# Tuning a minibinder against a bacterial CoA-binding protein

The target is a bacterial CoA-binding protein.

Target sequence: MSGLKEAVESFLGQKRIAVAGVSRSKNEAANIVYRKLRDSGYQVFPINPAASELEGDTCYADLKSVPGGVDAVVIATHPRVAGQIARECAELGISHVWMHRSFGQGSVSEEAVEYCRGRGIRVIPGGCPMMFCEPVDLGHRCMRWFLKLTGGLPKAE

Starting binder: DYDDEEDLYSYSEWRRRDFRRALREFRRRRRRAKRLLRRAGGGDDEELALFDFFMYYMLYYMYNYYGGNDREFFDDYLQ

A model of the two together, with the target as the first chain:
């Protein structure tokens, strides 16, 4: 719990954040997280190889295409892609990764988590930025409480 | 099945295809929460039923928040 708080603070202390999985489906987790971070003052970059513009912003096919690079990545894709993105993070020297999850598997790949840790990348393997990026709405506050009570928040050591 | 790259980048565990897994985990955690509440001495049958109502209401709230709008589908999963 304290380790998660520190990892979340470190992640949300970064200024340039890529969000992988933003799509034309406006209510998916990636899009909601993207808008939340953008509205909170972060410089955000949507990553989706199938689109050139999303959420009114230029969309990039991969992390290396982002002008000026990023310091942190939210992975909100199918978990099968998480390893590919984690490898790209290591190649580019990106040191912070958040793999999104609510109740199910979400975007978390155990192999990708192990890869990140082996490369010194700070990984948050679950949870959602919506539960931690202030202001937190009542619904996500309740979900955070429920997950904390039941041991569902990730270990980010 | 996720057959192309676009499908892998347009993903949500709240979407009909993937919601079953999220619901199983929610149910497991709900049962754990009820056990914790009973051990703390605060959980008679009526209180635990009320807790269930609020937890499923929260789940429905989150389902709708992330673009779910099939109430009949959602209710069927709660069976």
């Amino acid at each position: 719990m304290s380790g998660l708080k520190e990892a979340v603070e470190s992640f949300l202390g970064q200024k340039r954040i890529a969000v992988a999985g933003v799509s034309r489906s406006k209510n998916e987790a990636a899009n909601i997280v993207y808008r939340k971070l953008r509205d909170s003052g972060y410089q955000v970059f949507p990553i989706n190889p199938a689109a050139s513009e999303l959420e009114g912003d230029t969309c990039y096919a991969d992390l290396k295409s982002v002008p000026g690079g990023v310091d942190a990545v939210v992975i909100a894709t199918h978990p099968r892609v998480a390893g590919q993105i984690a490898r790209e993070c290591a190649e580019l020297g990106i040191s912070h990764v958040w793999m999104h999850r609510s109740f199910g598997q979400g975007s978390v790949s155990e192999e990708a988590v192990e890869y990140c840790r082996g490369r010194g990348i700070r990984v948050i393997p679950g949870g959602c930025p919506m539960m931690f990026c202030e202001p937190v709405d009542l619904g996500h506050r309740c979900m955070r409480w429920f997950l904390k009570l039941t041991g569902g928040l990730p270990k980010a050591e | 099945d996720y057959d192309d790259e676009e499908d892998l980048y347009s993903y949500s565990e709240w979407r009909r295809r993937d919601f079953r897994r999220a619901l199983r985990e929610f149910r497991r955690r709900r049962r754990r929460a009820k056990r914790l509440l009973r051990r703390a001495g605060g959980g008679d049958d009526e209180e635990l039923a009320l807790f269930d109502f609020f937890m499923y209401y929260m789940l429905y709230y989150m389902y709708n928040y992330y673009g779910g709008n099939d109430r009949e589908f959602f209710d069927d999963y709660l069976q």

Every structure and binding outcome here was predicted by computer rather than measured.

## 1. Y9V/R29D/F51I

In the starting binder, our first template, Y9 nestled among target G21, I47, N48, P49, T77 and V81. R29 lay against target F146 and hydrogen-bonded to the T150 backbone, while F51 touched target W145.

The predicted hold on the target became far looser, and the candidate could not be placed reliably. Losing two aromatic rings and reversing a charge could each have contributed.

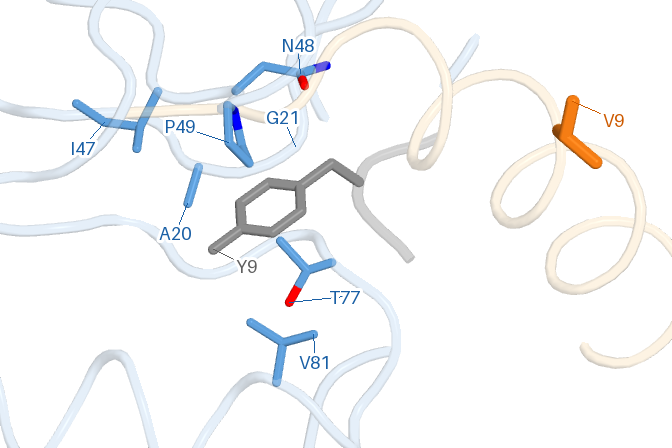
Y9V overlaid on the template's pose near target G21, P49 and V81, with the old side chain gray, the new one orange and target residues blue. Here and below, any dashes link polar atoms that lie close in one sampled model; a bond that most other predictions lack is treated as absent in the text.

## 2. L8Y/M55L/Y61I

Binder L8 touched target H78 and V81, with a backbone hydrogen bond to H78. On the third helix, M55 met target F146 and Y61 met G139.

Predicted binding was essentially unchanged, so the template stayed. Y8 kept the backbone bond and added one to target R80, L55 still reached F146, and I61 had no lasting contact. These positions seem to allow some latitude.

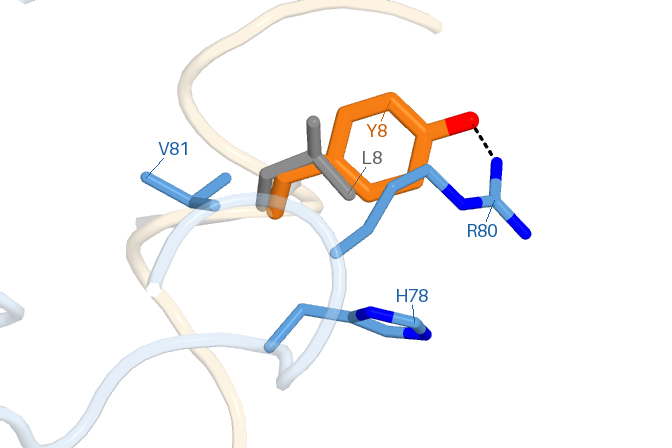
L8Y beside target H78, R80 and V81.

## 3. A22L/F26L/G67N

On the binder's second helix, A22 grazed target F103 and G104, while F26 lay against both F103 and F146. Loop residue G67 brushed target N27.

Modelled binding was greatly diminished. L22 and L26 both touched target F103, but L26 fell short of F146, and N67 found no steady partner. A leucine may be too small to bridge the two target rings, though the other substitutions could share the blame.

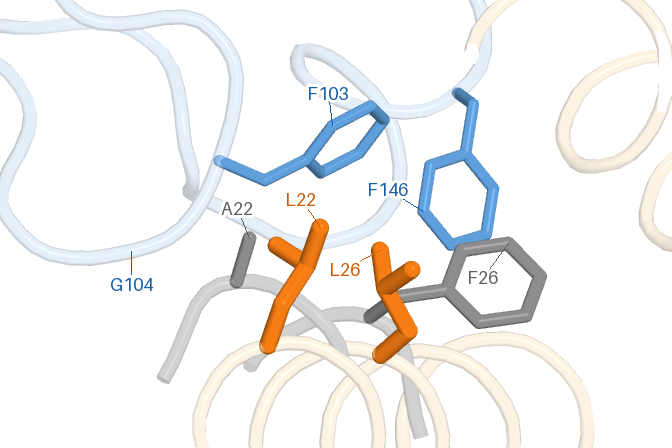
F26L and A22L with target F103, G104 and F146.

## 4. Y11H/R15H/R29Q

Binder loop residue Y11 rested on target T77, H78, P79 and G106, with hydrogen bonds involving E28 and G106. R15 grazed target E28, and R29 lay over F146 and T150.

This candidate was predicted to bind far less tightly than the template, with no trustworthy pose. Histidine and glutamine are shorter than the residues they replaced, so several contacts may have slipped out of reach together.

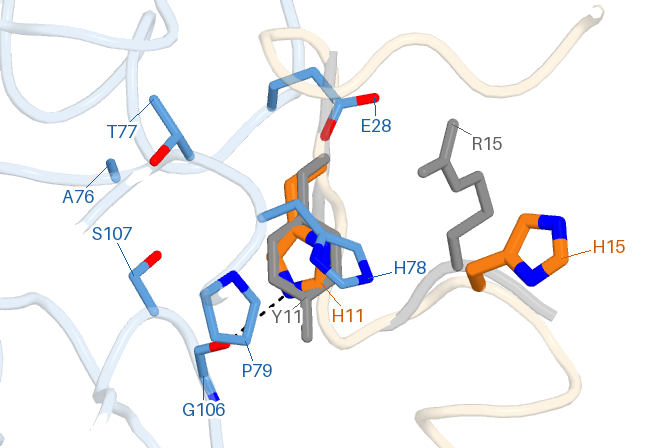
Y11H and R15H near target E28, H78, P79 and G106.

## 5. R21E/E25D

On the binder's second helix, R21 hydrogen-bonded to target Q105, and E25 leaned on target F103.

Judged against the template, the predicted hold was firmer, and this candidate became the new template. E21 gave up the Q105 contact, but D25 touched target F103 and G104 and hydrogen-bonded to the G104 backbone. The shorter acid may fit this target loop better, although neither substitution was tested alone.

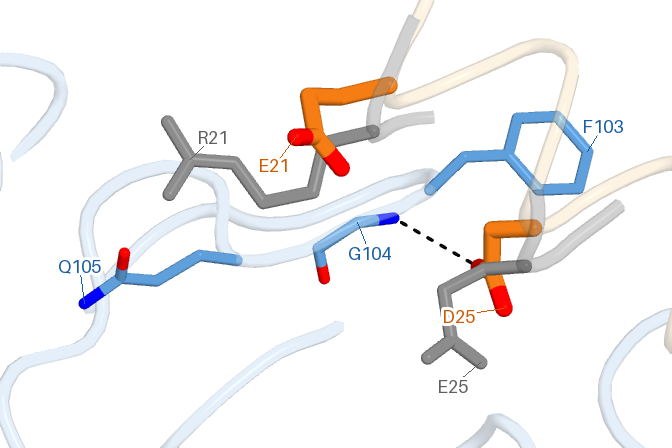
E25D and R21E beside target F103, G104 and Q105.

## 6. Y61S/M62S

Binder Y61 touched target G139, while its neighbor M62 spanned G139, H140 and M143.

Computed recognition of the target about equalled the template's, and the substitutions were not kept. S61 lost contact and S62 only skimmed target S102. The pose shifted, however, bringing binder Y11 to target A29, A76 and H100, which may have offset the losses.

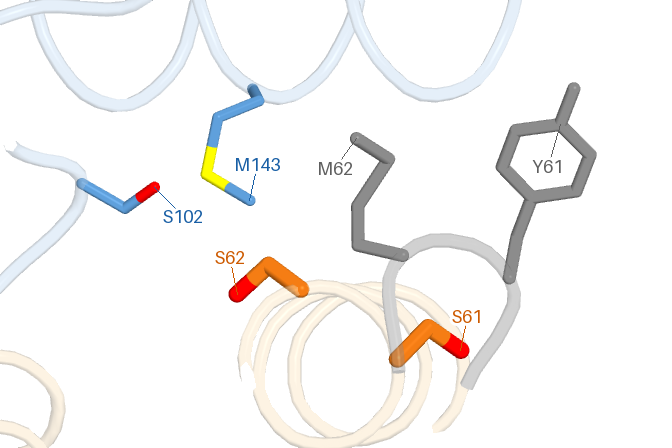
M62S and Y61S near target S102 and M143, with the old binder overlaid on the new pose.

## 7. R30H/M58L/Y61F

Binder R30 made glancing contact with target F146. M58 lay against target C142, M143 and F146, and Y61 against G139.

The predicted hold tightened, making this the template. H30 still grazed target F146, L58 kept C142 and M143, and F61 stayed on G139. Leucine is less flexible than methionine and phenylalanine less polar than tyrosine, which may suit this greasy helix, but no new contact explains the gain.

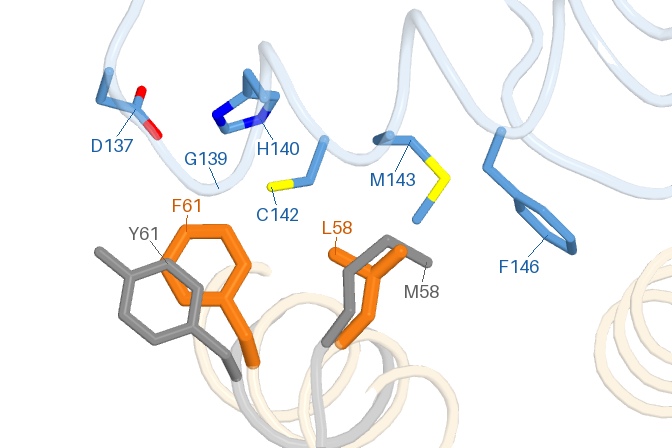
M58L and Y61F against target G139, C142, M143 and F146.

## 8. Y11E/D25N/L58I

Binder Y11 sat on target T77 to P79 and G106, D25 bonded to the target G104 backbone, and L58 touched target C142 and M143.

The result was a steep decline in predicted binding. E11 left the tyrosine's site for target S25 and E28. N25 bonded to the target F103 backbone instead, and I58 traded M143 for F146. Losing the ring and putting an acid beside target E28 is a plausible cause.

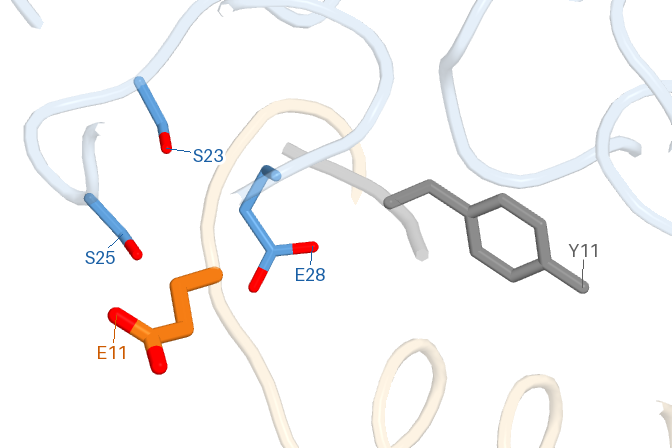
Y11E near target S23, S25 and E28, with the old binder overlaid on the new pose.

## 9. E5D/D25I/G67P

Binder E5 and G67 only brushed target P49 and N27, respectively, while D25 held its hydrogen bond to target G104.

Modelled binding fell sharply. D5 had no stable contact, P67 settled against target N27, and I25 touched only F103. Isoleucine's side chain cannot hydrogen-bond, which may matter here, and proline could also have strained the binder's loop.

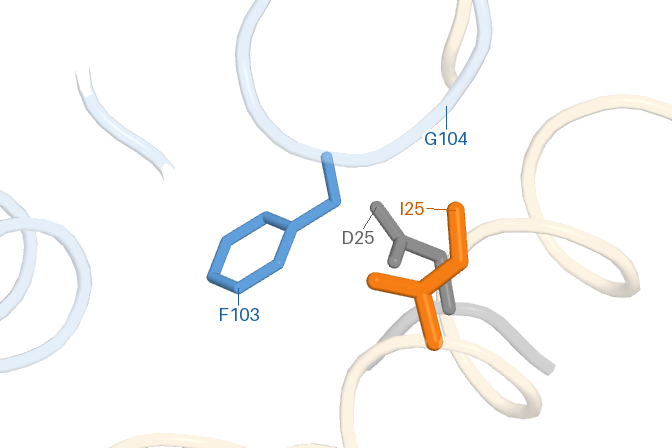
D25I beside target F103 and G104.

## 10. W14Y/M62H

In the binder's loop, W14 rested on target F103. On its third helix, M62 touched target H140 and M143.

The candidate was expected to bind less tightly than the template. Y14 merely grazed target S102, while H62 bonded to S102 and touched F103 and M143. That new bond perhaps failed to repay the loss of tryptophan's broad surface.

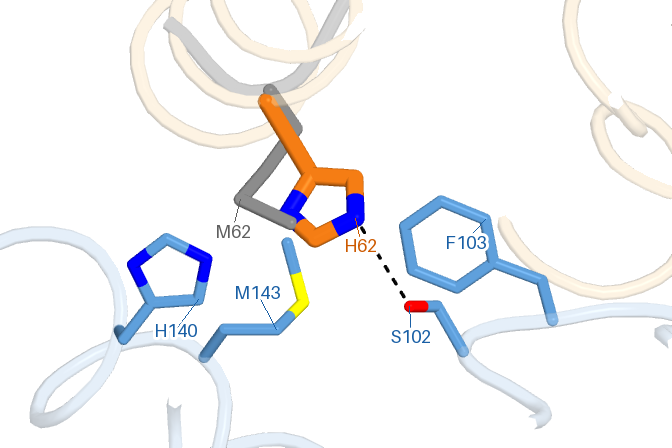
M62H among target S102, F103, H140 and M143.

## 11. W14Y/A33G

Binder W14 again started against target F103, while A33, in the second helix, touched target F146.

Against the template, the predicted hold was much looser. Y14 barely reached target S102 and F103, and G33 only skimmed T150. Glycine removes a methyl contact and tends to destabilize helices, which may have compounded a cost from W14Y.

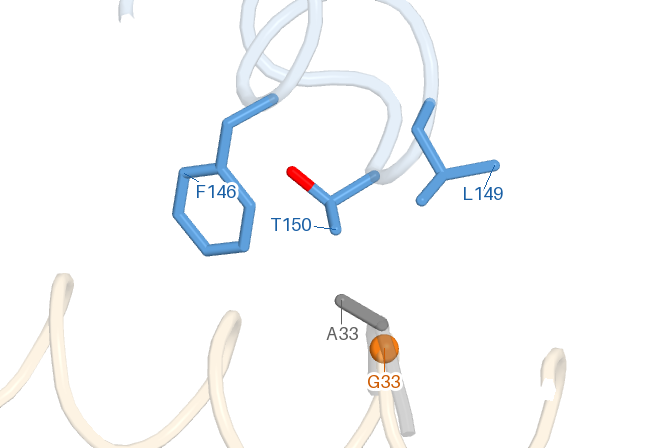
A33G near target F146, L149 and T150.

## 12. E13A/R15P

Binder E13 hydrogen-bonded to the backbone of target S102 and F103, and in this template R15 formed a salt bridge with target E28.

Computed recognition was poorer than the template's. Neither A13 nor P15 kept a steady contact. The binder's loop probably missed these polar attachments, and proline may also have altered its shape.

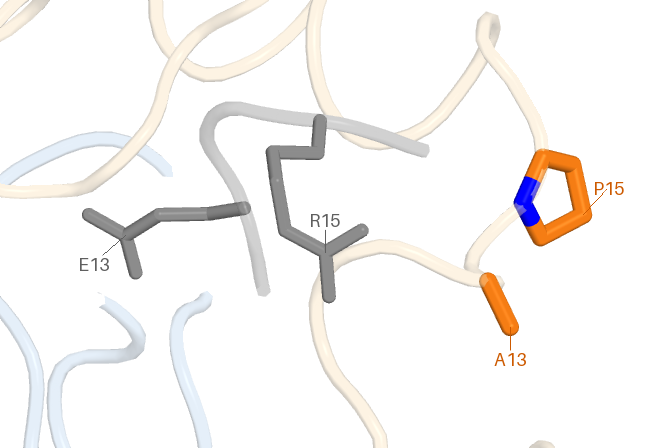
E13A and R15P, with the old binder overlaid on the new pose and no target residue close enough to draw.

## 13. E13Q/F54Y/Y66L

Binder E13 bonded to target S102 and F103, and F54 touched target C142. Y66 lay against target A29, I32 and H140, hydrogen-bonding to the last.

The predicted hold loosened, and the pose moved. Q13 and L66 lost their contacts, while Y54 just grazed target C142. Glutamine lacks the charge that suits backbone NH groups, and leucine lacks tyrosine's reach and hydroxyl, so either could be responsible.

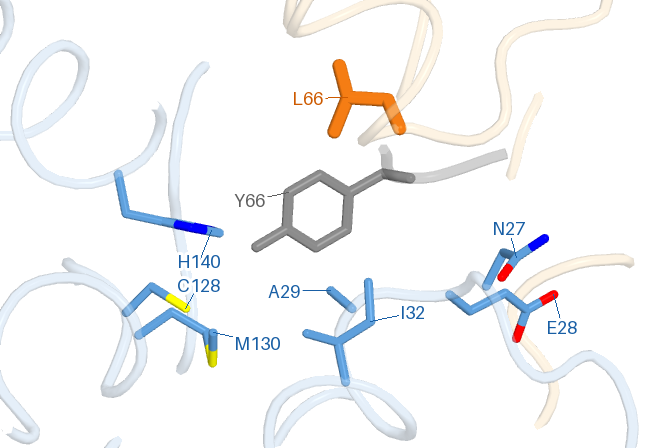
Y66L near target A29, I32 and H140.

## 14. Y2W/F54Y/M62D

Binder Y2 brushed target R80, F54 rested on target C142, and M62 touched target H140 and M143.

Predicted binding declined. W2 and Y54 had no persistent contacts, while D62 bonded to target S102 and stayed against M143. Since serine was tolerated at 62 earlier, a charge beside that methionine, or the added hydroxyl at 54, seems likelier to blame than lost bulk.

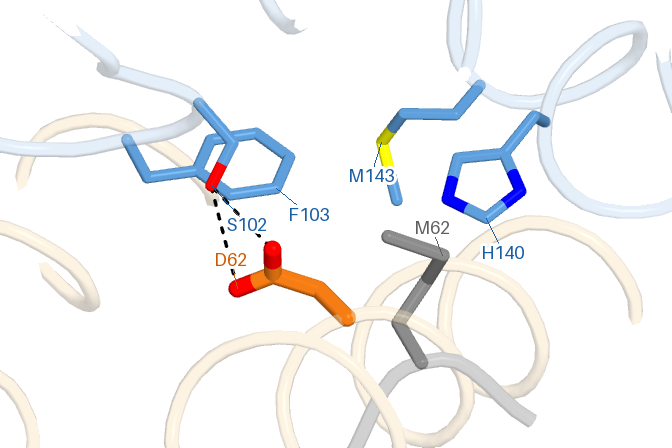
M62D among target S102, F103, H140 and M143.

## 15. Y9L/S10R/R29Y

Binder Y9 occupied the site formed by target G21, N48, P49, T77 and V81. S10 hydrogen-bonded to target E28, and R29 spanned target F103, F146 and T150.

Modelled binding was severely diminished, leaving no dependable pose to inspect. Every candidate that replaced Y9 or R29 ended this way, suggesting that they matter, though neither was changed alone.

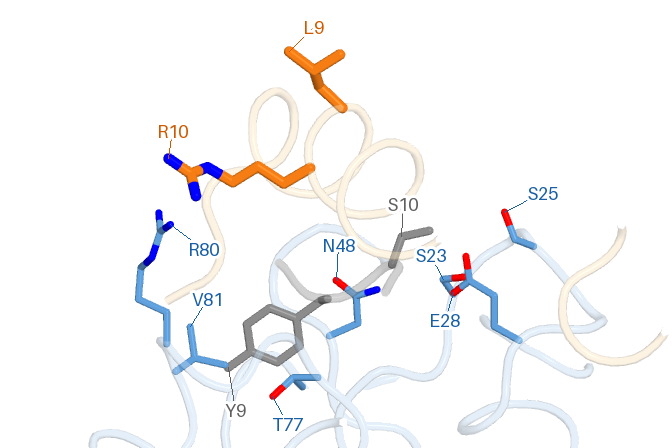
Y9L and S10R overlaid on the template's pose near target E28, N48, T77 and V81.

## 16. S10R/R17D/Y66T

Binder S10 bonded to target E28, R17 had no regular partner, and Y66 engaged target A29, I32 and H140.

This candidate was predicted to bind much less tightly than the template. R10 touched target S23 rather than pairing with E28, D17 stayed unengaged, and T66 only brushed N27 and E28. Arginine may be too bulky at 10, and threonine too short at 66.

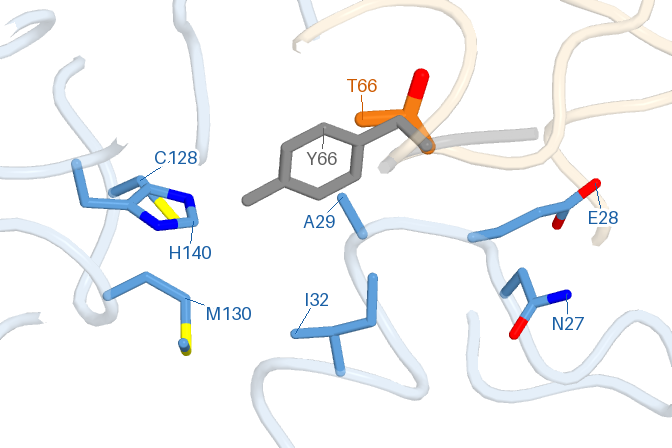
Y66T near target N27, E28, I32 and H140.

## The resulting design

The best design was candidate 7, carrying R21E/E25D/R30H/M58L/Y61F. It was predicted to bind far better than the starting binder, with a confidently modelled interface.

Final sequence: DYDDEEDLYSYSEWRRRDFREALRDFRRRHRRAKRLLRRAGGGDDEELALFDFFMYYLLYFMYNYYGGNDREFFDDYLQ

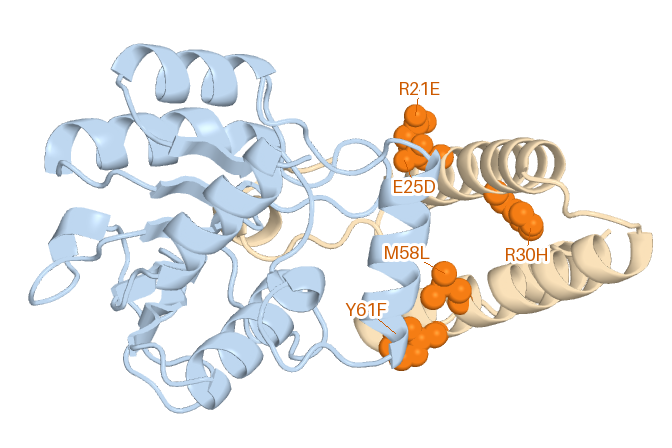
The final complex, with the target pale blue, the binder pale orange and side chains that differ from the start as orange spheres.

## What this target wants

Substitutions always came in groups, so preferences at single positions are inferences. The predictions favor aromatic rings at binder Y9 and Y11, against the target surface around P49 and T77 to V81. Nearby they favor a small S10 and a positive R15 facing target E28, with acids at 13 and 25 for the backbone of target S102 to G104.

Around target F103, F146 and T150, the predictions favor large side chains at binder W14, F26 and R29, plus the methyl of A33. Along the target's G139 to F146 helix they favor nonpolar F54, L58 and F61, with Y66 reaching target I32 and H140. Binder positions 8, 55 and 61 appear more forgiving.

The predictions argue against shrinking the main aromatic contacts, placing an acid beside target E28, or replacing binder R29 or D25. Glycine within the second helix and proline in the contacting loops also look best avoided.